# Changing a minibinder against a Rhodospirillaceae dienelactone hydrolase domain-containing protein

Target sequence: MNGSESEILFNNRSISSYFSASRGSAAPGMGIVVVSAIFGVTDEMKKIADDLALEGYPTVVPDMFWRIDPGPLPSDPAGYQQGIARVKDYDRDEGLQYVVAATDFLKLQPSCNGRIAIMGFCFGGAFALLGATRLGIDASISFHGTDVGRHLDEFPKATCPLSFHYGDNDEVAPMSEVNRIIDACGELDNAEIFIYPGAQHAYMFPSRGDIYDPGAAKLSWQRALEFLDRVRS

Starting binder sequence: MKVRRYLIIEIPDDDDEGPPSVYGRVPRRKLEKLLKRYGVSDELLEELDENDYVEFKKDGKTIIIYAEEVEV

Backbone model:
């Protein structure tokens, strides 16, 4: 890992985070807030941040559970049950305040050019969307985002580019919901959505065993990098 | 009421270059913006208009575009 543990200032308290400064560029780049799945700031999330930093994007991963249930969870049945419990009644408005604090943190970093993207996974997908519709960020990317369909009425408020990635065999974000997201994206000139036949929920993550889909993960990641390259300046 | 929407399916010609994927349903105006990025000819657009289907090769992929009517 090439990043470090960092603290994000929030109302005279600190949100634990992982920060990776960009390393492959002489010039500052667009900052990325990565909003994790229910397992929190795992080694997989840290690797994602490091990979983005190597592409020239300074990246922070806030512990969205820092107040109520801090720390990463293991990919086993007990960790999954704890993860479900900590998101069940999660206050999204308060969570969005943590994202704002993370964006403020990035804007203070020498490697950040003041532009902000949000990249969300599962639980984090709703925050990538809400960043676009409520916070005026510069780009939004999400993978197998949950509860995105709860915010369809807000889609027209997003003026930044949006990129969505879903499998069609996702039991947490079923095609009945994804079809509505597809239709909302279709009406927007600034939105794209890709569907990966056969892919399940959390297909991006090797830690998920047989759920992991290396082909869909590679393709969706490559598309995310191409998307970021188009919007970086 | 029914309106026309378009899907774009990309299928790599070599299985090792990745899986197929579907770009979700889009209205005609958005399809045309996307196709400018691919450099698609007017002849392919005419084929799509006539047949509600067109298939072509681009950059090591088979691209399929088809139209469907959806309820609004």
């Amino acid at each position: 890992m090439n990043g470090s543990e960092s603290e994000i200032l929030f109302n005279n308290r600190s949100i634990s985070s992982y920060f990776s400064a960009s390393r492959g560029s002489a010039a500052p780049g667009m900052g990325i807030v990565v909003v994790s799945a229910i397992f929190g700031v795992t080694d997989e999330m840290k690797k994602i941040a490091d990979d983005l930093a190597l592409e020239g994007y300074p990246t922070v991963v806030p512990d969205m559970f820092w107040r109520i249930d801090p720390g990463p969870l293991p990919s086993d049945p007990a960790g999954y049950q704890q993860g479900i419990a900590r998101v069940k009644d999660y206050d999204r408005d308060e969570g969005l305040q943590y994202v704002v604090a993370a964006t403020d943190f990035l804007k203070l970093q020498p490697s950040c050019n003041g532009r902000i993207a949000i990249m969300g996974f599962c639980f984090g997908g709703a925050f990538a969307l809400l960043g676009a519709t409520r916070l005026g960020i510069d780009a939004s990317i999400s993978f197998h985002g949950t509860d995105v369909g709860r915010h369809l009425d807000e889609f027209p408020k997003a003026t930044c580019p949006l990129s969505f990635h879903y499998g069609d065999n996702d039991e947490v974000a079923p095609m009945s919901e994804v079809n509505r997201i597809i239709d909302a994206c279709g009406e927007l000139d600034n939105a794209e959505i890709f569907i990966y036949p056969g892919a399940q929920h959390a297909y991006m993550f090797p830690s998920r065993g047989d759920i992991y889909d290396p082909g869909a993960a590679k393709l969706s990641w490559q598309r995310a990098l191409e998307f970021l390259d188009r919007v970086r300046s | 009421m029914k309106v026309r929407r378009y899907l774009i399916i990309e299928i790599p010609d070599d299985d090792d270059e990745g899986p197929p994927s579907v770009y979700g349903r889009v209205p005609r105006r958005k399809l045309e913006k996307l196709l400018k990025r691919y450099g698609v000819s007017d002849e392919l657009l005419e084929e799509l208009d006539e047949n509600d289907y067109v298939e072509f090769k681009k950059d090591g992929k088979t691209i399929i575009i088809y139209a469907e009517e959806v309820e609004v």

All structures and binding effects described here are computational predictions rather than experimental measurements.

## Trial 1: K30→M

Changing K30→M in the binder's first helix has a strongly negative predicted effect. In the parent, which for now is the starting design, K30 hydrogen-bonds to the backbone of target C185, L188 and A191 and packs against G186 and L188. Its compact, charged tip probably suits the carbonyl oxygens exposed where a target helix ends. Methionine cannot donate these bonds, and the variant finds no reliable binding position.

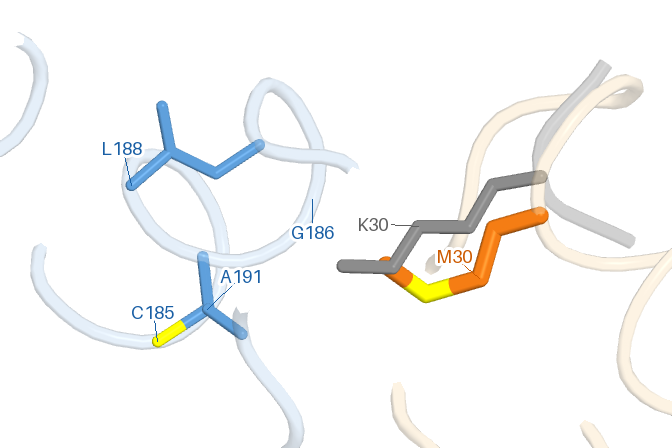
K30→M, overlaid on the parent's pose near target C185, G186, L188 and A191, with the old side chain gray, the new one orange and target residues blue. These views use one predicted model apiece and draw its polar contacts as dashes; the text goes by what most predictions agree on, which may be fewer bonds.

## Trial 2: R25→I

R25→I, on the binder's second strand, comes out far behind in the prediction. The parent's arginine hydrogen-bonds to target N179, rests against I182 and forms a salt bridge with D183. Isoleucine is shorter and entirely nonpolar, so it probably cannot serve this mixed surface. The resulting complex is too uncertain to interpret.

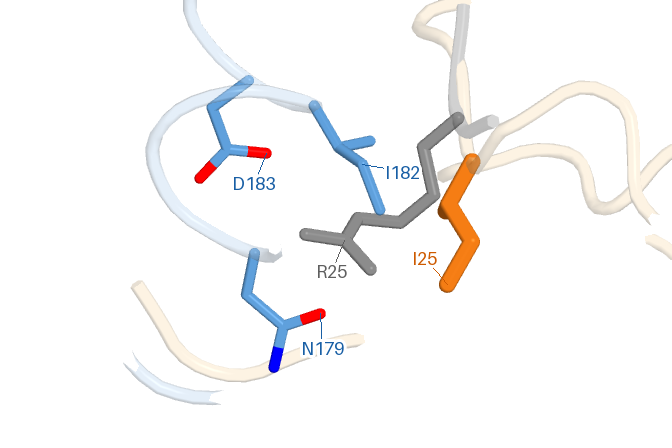
R25→I beside target N179, I182 and D183.

## Trial 3: K30→Q

The calculation strongly disfavors K30→Q and settles on no dependable arrangement. Glutamine can donate hydrogen bonds, but it is neutral and shorter than lysine. Polarity alone appears insufficient to replace lysine's hold on the target backbone.

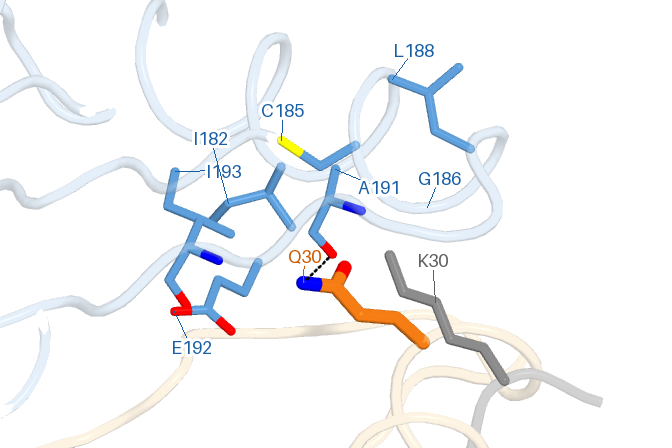
K30→Q with the target residues around it, including C185, G186, L188 and A191.

## Trial 4: G24→M

G24→M, in the second strand, is predicted to weaken binding. The parent's glycine forms a backbone hydrogen bond with target I193, whereas methionine packs against M175 and I195 instead.

Other contacts shift too. Binder V22, R25 and R29 gain contacts, but E10 loses its salt bridge to target R223, S21 its packing on Y196, and Y23 its hydrogen bond to A191. Accommodating the larger side chain may disturb how the strand lies.

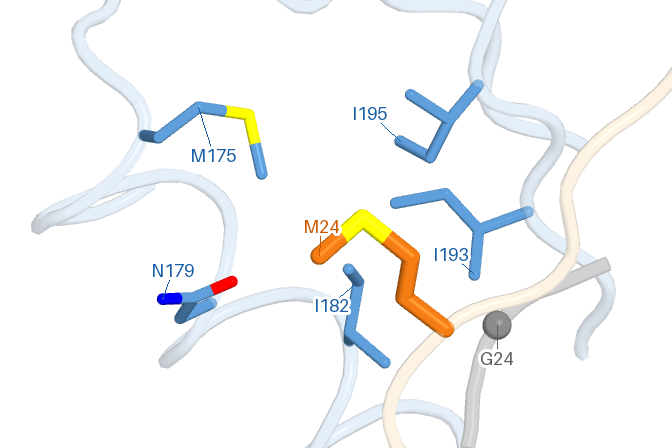
G24→M among target M175, N179, I182, I193 and I195.

## Trial 5: K30→Y

With K30→Y, the predicted effect is sharply negative. A rigid ring with a neutral hydroxyl seems a poor substitute for the flexible lysine that reaches the backbone of target C185, L188 and A191. The model cannot place this variant with confidence.

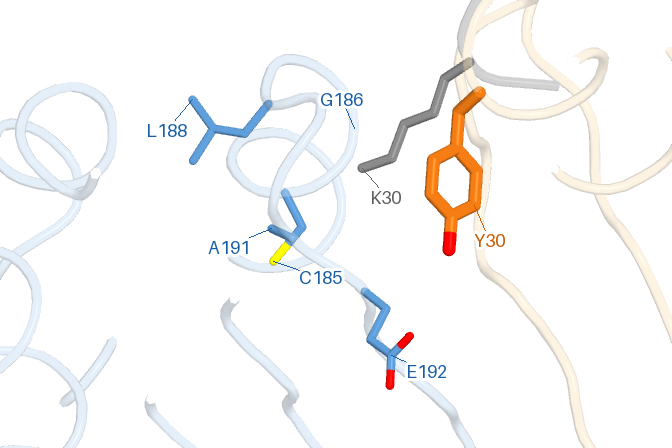
K30→Y, superimposed on the parent's pose near target C185, G186, L188, A191 and E192.

## Trial 6: G18→L

G18→L, in a binder loop, comes out far ahead in the prediction. Glycine makes no consistent target contact here, while leucine packs against K218 and L219 on a target helix. Although lysine is charged at its tip, its hydrocarbon stem can share a nonpolar surface with a neighboring leucine.

Binder D15 and E17 also gain salt bridges to K218, suggesting that leucine's particular fit helps seat the whole loop. This variant becomes the parent.

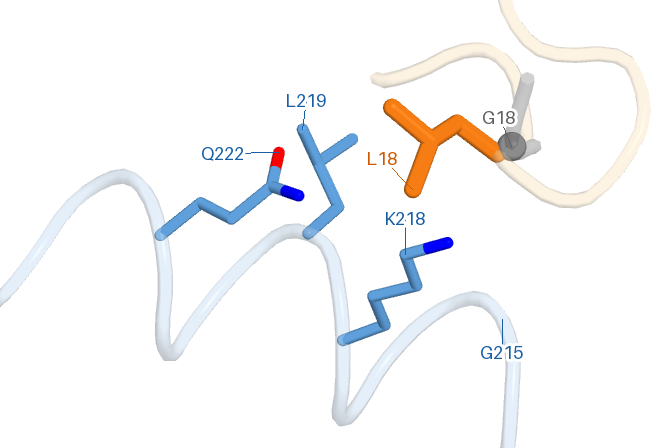
G18→L facing target G215, K218, L219 and Q222.

## Trial 7: L18→W

L18→W is predicted to weaken binding greatly. Tryptophan keeps leucine's packing on target K218 and L219 and also reaches Q222, while binder R25 gains hydrogen bonds to N179. However, binder D15 loses its salt bridge to K218. The bulky ring may unsettle the loop, a reminder that touching more of the target need not help.

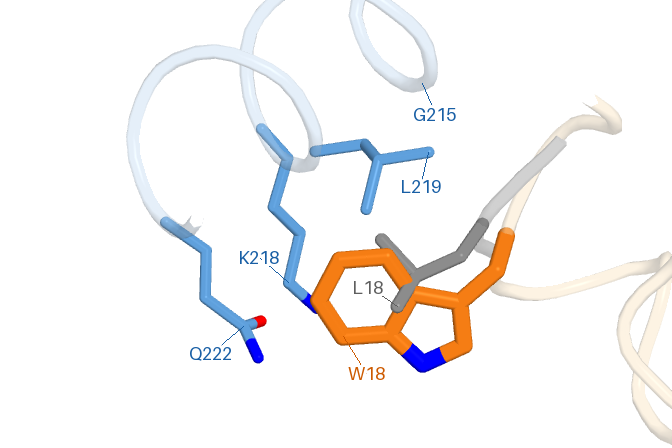
L18→W alongside target G215, K218, L219 and Q222.

## Trial 8: K30→Q

Tried on the parent that carries L18, K30→Q again falls far behind in the prediction. Lysine's backbone bonds give way to a complex with no trustworthy placement. The added loop contacts apparently cannot compensate for losing this anchor.

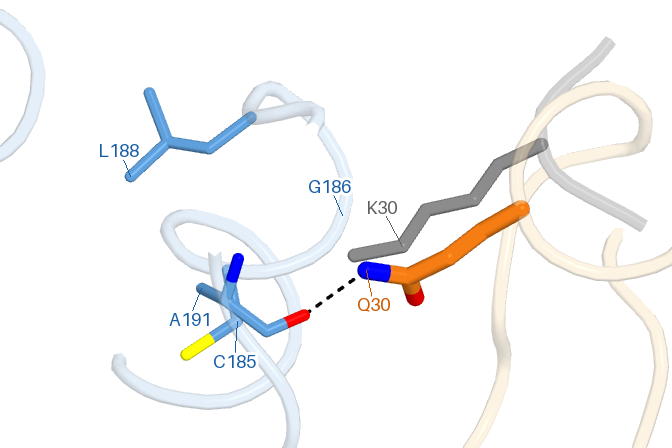
K30→Q near target C185, G186, L188 and A191.

## Trial 9: Y23→D

The calculation favors Y23→D, on the second strand. Tyrosine hydrogen-bonds to the backbone of target A191 and packs against E192 and F194. Aspartate keeps only the F194 contact but adds a salt bridge to R223.

Binder V22 also gains packing on target I195, while G24 loses its backbone bond to I193. Pairing an acid with the target's arginine plausibly outweighs the losses. The new parent carries both L18 and D23.

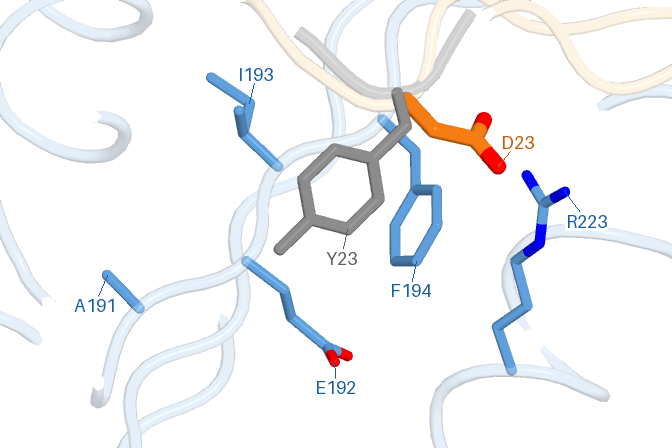
Y23→D with target A191, E192, I193, F194 and R223.

## Trial 10: V26→M

For V26→M, also on the second strand, the predicted effect is strongly negative. Both side chains merely graze target G186, so the direct contacts explain little. Binder R25 gains a hydrogen bond to N179, but the V22–I195 packing and the D23–R223 salt bridge disappear. Valine, which suits strands well, may help position its neighbors.

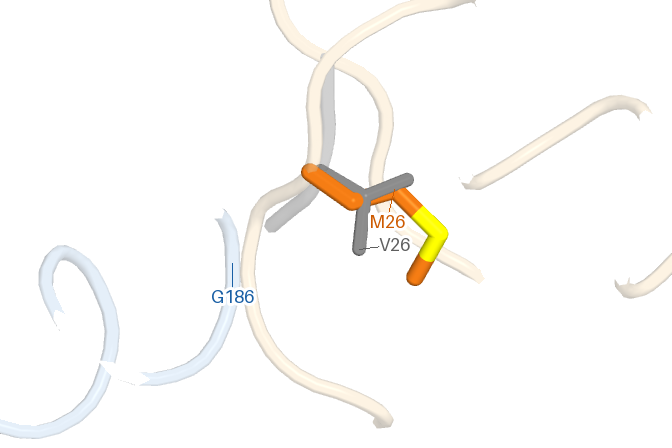
V26→M next to target G186.

## Trial 11: P27→N

The calculation heavily disfavors P27→N, in the loop after that strand. Proline packs against target G186, whereas asparagine makes a backbone hydrogen bond to it. Meanwhile, binder D23 loses its salt bridge to R223, and binder K61 lies near that same arginine, bringing positive charges together. Proline's rigidity may maintain an alignment worth more than the new bond.

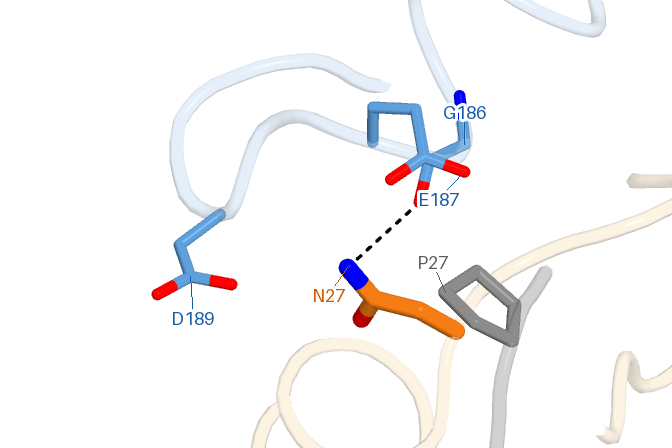
P27→N close to target G186, E187 and D189.

## Trial 12: L18→V

L18→V finishes well behind the parent in the prediction, by a large margin. Valine is shorter and branches right beside the backbone, so it may fail to reproduce leucine's packing on target K218 and L219. No convincing bound structure emerges to check this.

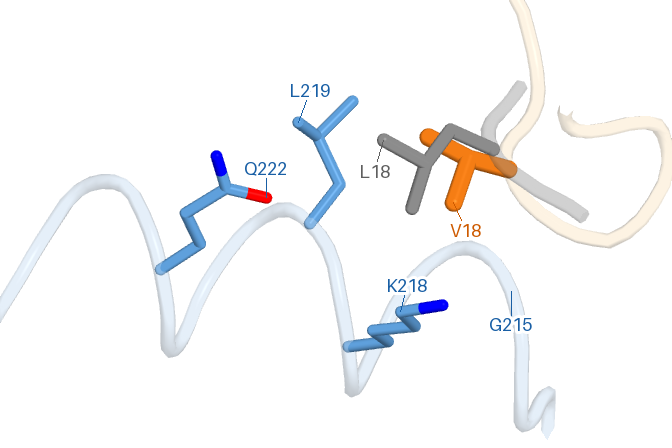
L18→V opposite target G215, K218, L219 and Q222.

## Trial 13: K30→R

K30→R is predicted to weaken binding severely, leaving the binder's position unresolved. Arginine retains the positive charge, but its broad, flat tip may not fit the backbone oxygens of target C185, L188 and A191. Together with methionine, glutamine and tyrosine, it suggests that this site needs both lysine's charge and its shape.

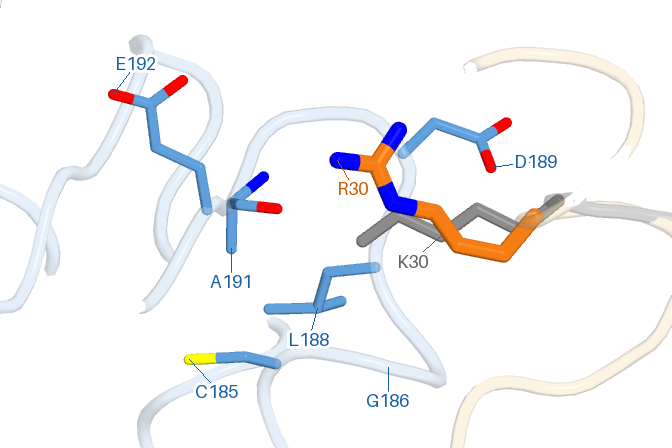
K30→R, laid onto the parent's pose near target C185, G186, L188, D189, A191 and E192.

## Trial 14: L18→I

L18→I has a large negative effect in the prediction. Isoleucine is the same size as leucine and still packs against target K218 and L219, so the contacts do not account for the result. Like valine, it branches next to the backbone, which could strain the loop.

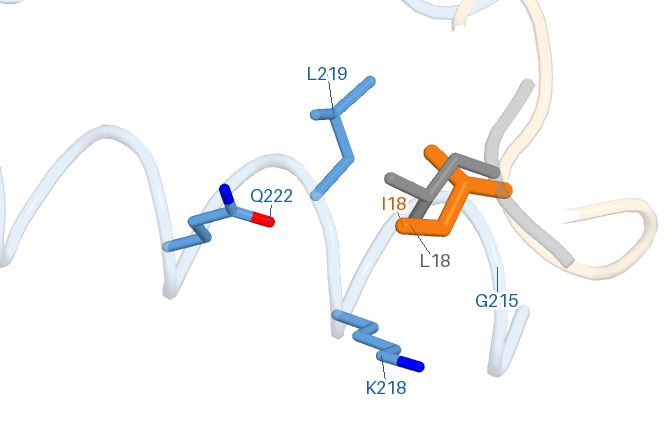
L18→I against target G215, K218, L219 and Q222.

## Trial 15: V22→M

V22→M, in the second strand, leaves predicted binding essentially unchanged. Methionine preserves valine's backbone hydrogen bond and packing with target I195, and additionally reaches I182. The extra contact brings no clear benefit, so the parent keeps valine.

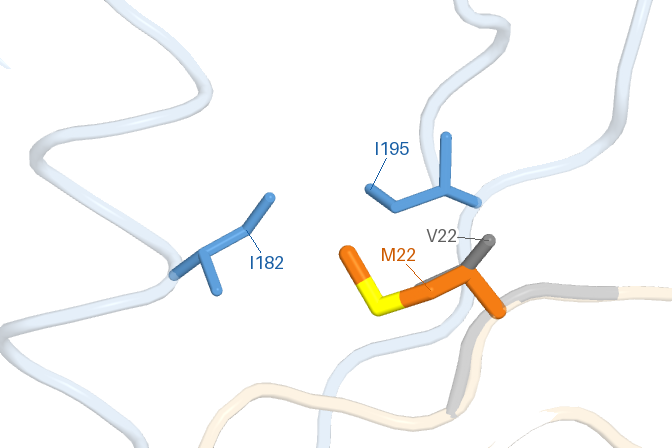
V22→M beside target I182 and I195.

## The resulting design

The best design carries G18→L and Y23→D. It comes out far ahead of the starting binder in the prediction, with a confidently modelled interface.

Final binder sequence: MKVRRYLIIEIPDDDDELPPSVDGRVPRRKLEKLLKRYGVSDELLEELDENDYVEFKKDGKTIIIYAEEVEV

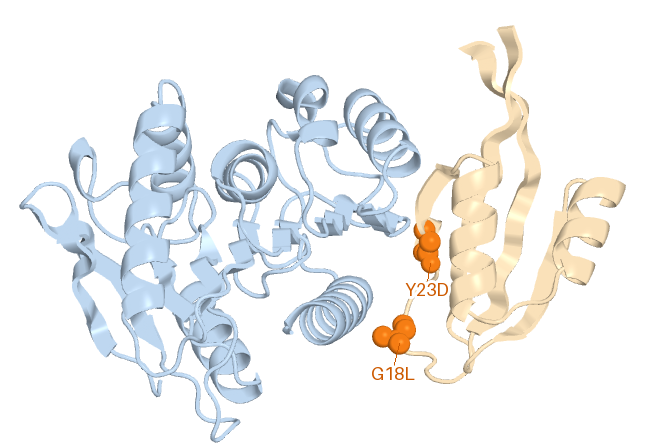
The whole final complex, with the target pale blue, the binder pale orange and the changed side chains, L18 and D23, as orange spheres.

## What this target wants from a binder

The predictions favor a binder strand lying along target F194–Y196, with contacts on either side. On one side, they favor lysine at binder position 30 for the backbone of target C185, L188 and A191, and arginine at 25 for I182 and D183. Binder R5, R29 and K33 add salt bridges to target E187 and D189, though these positions are untested.

On the other side, they favor leucine at binder position 18 against target K218 and L219, with the acidic D15 and E17 nearby. Aspartate at 23 joins binder E10 in pairing with target R223. Within the strand, position 22 accepts valine or methionine.

The calculations argue against methionine at binder position 24 or 26, asparagine in place of P27, and isoleucine in place of R25. Above all, they warn against assuming that similar side chains are interchangeable: arginine does not stand in for K30, nor isoleucine or valine for L18.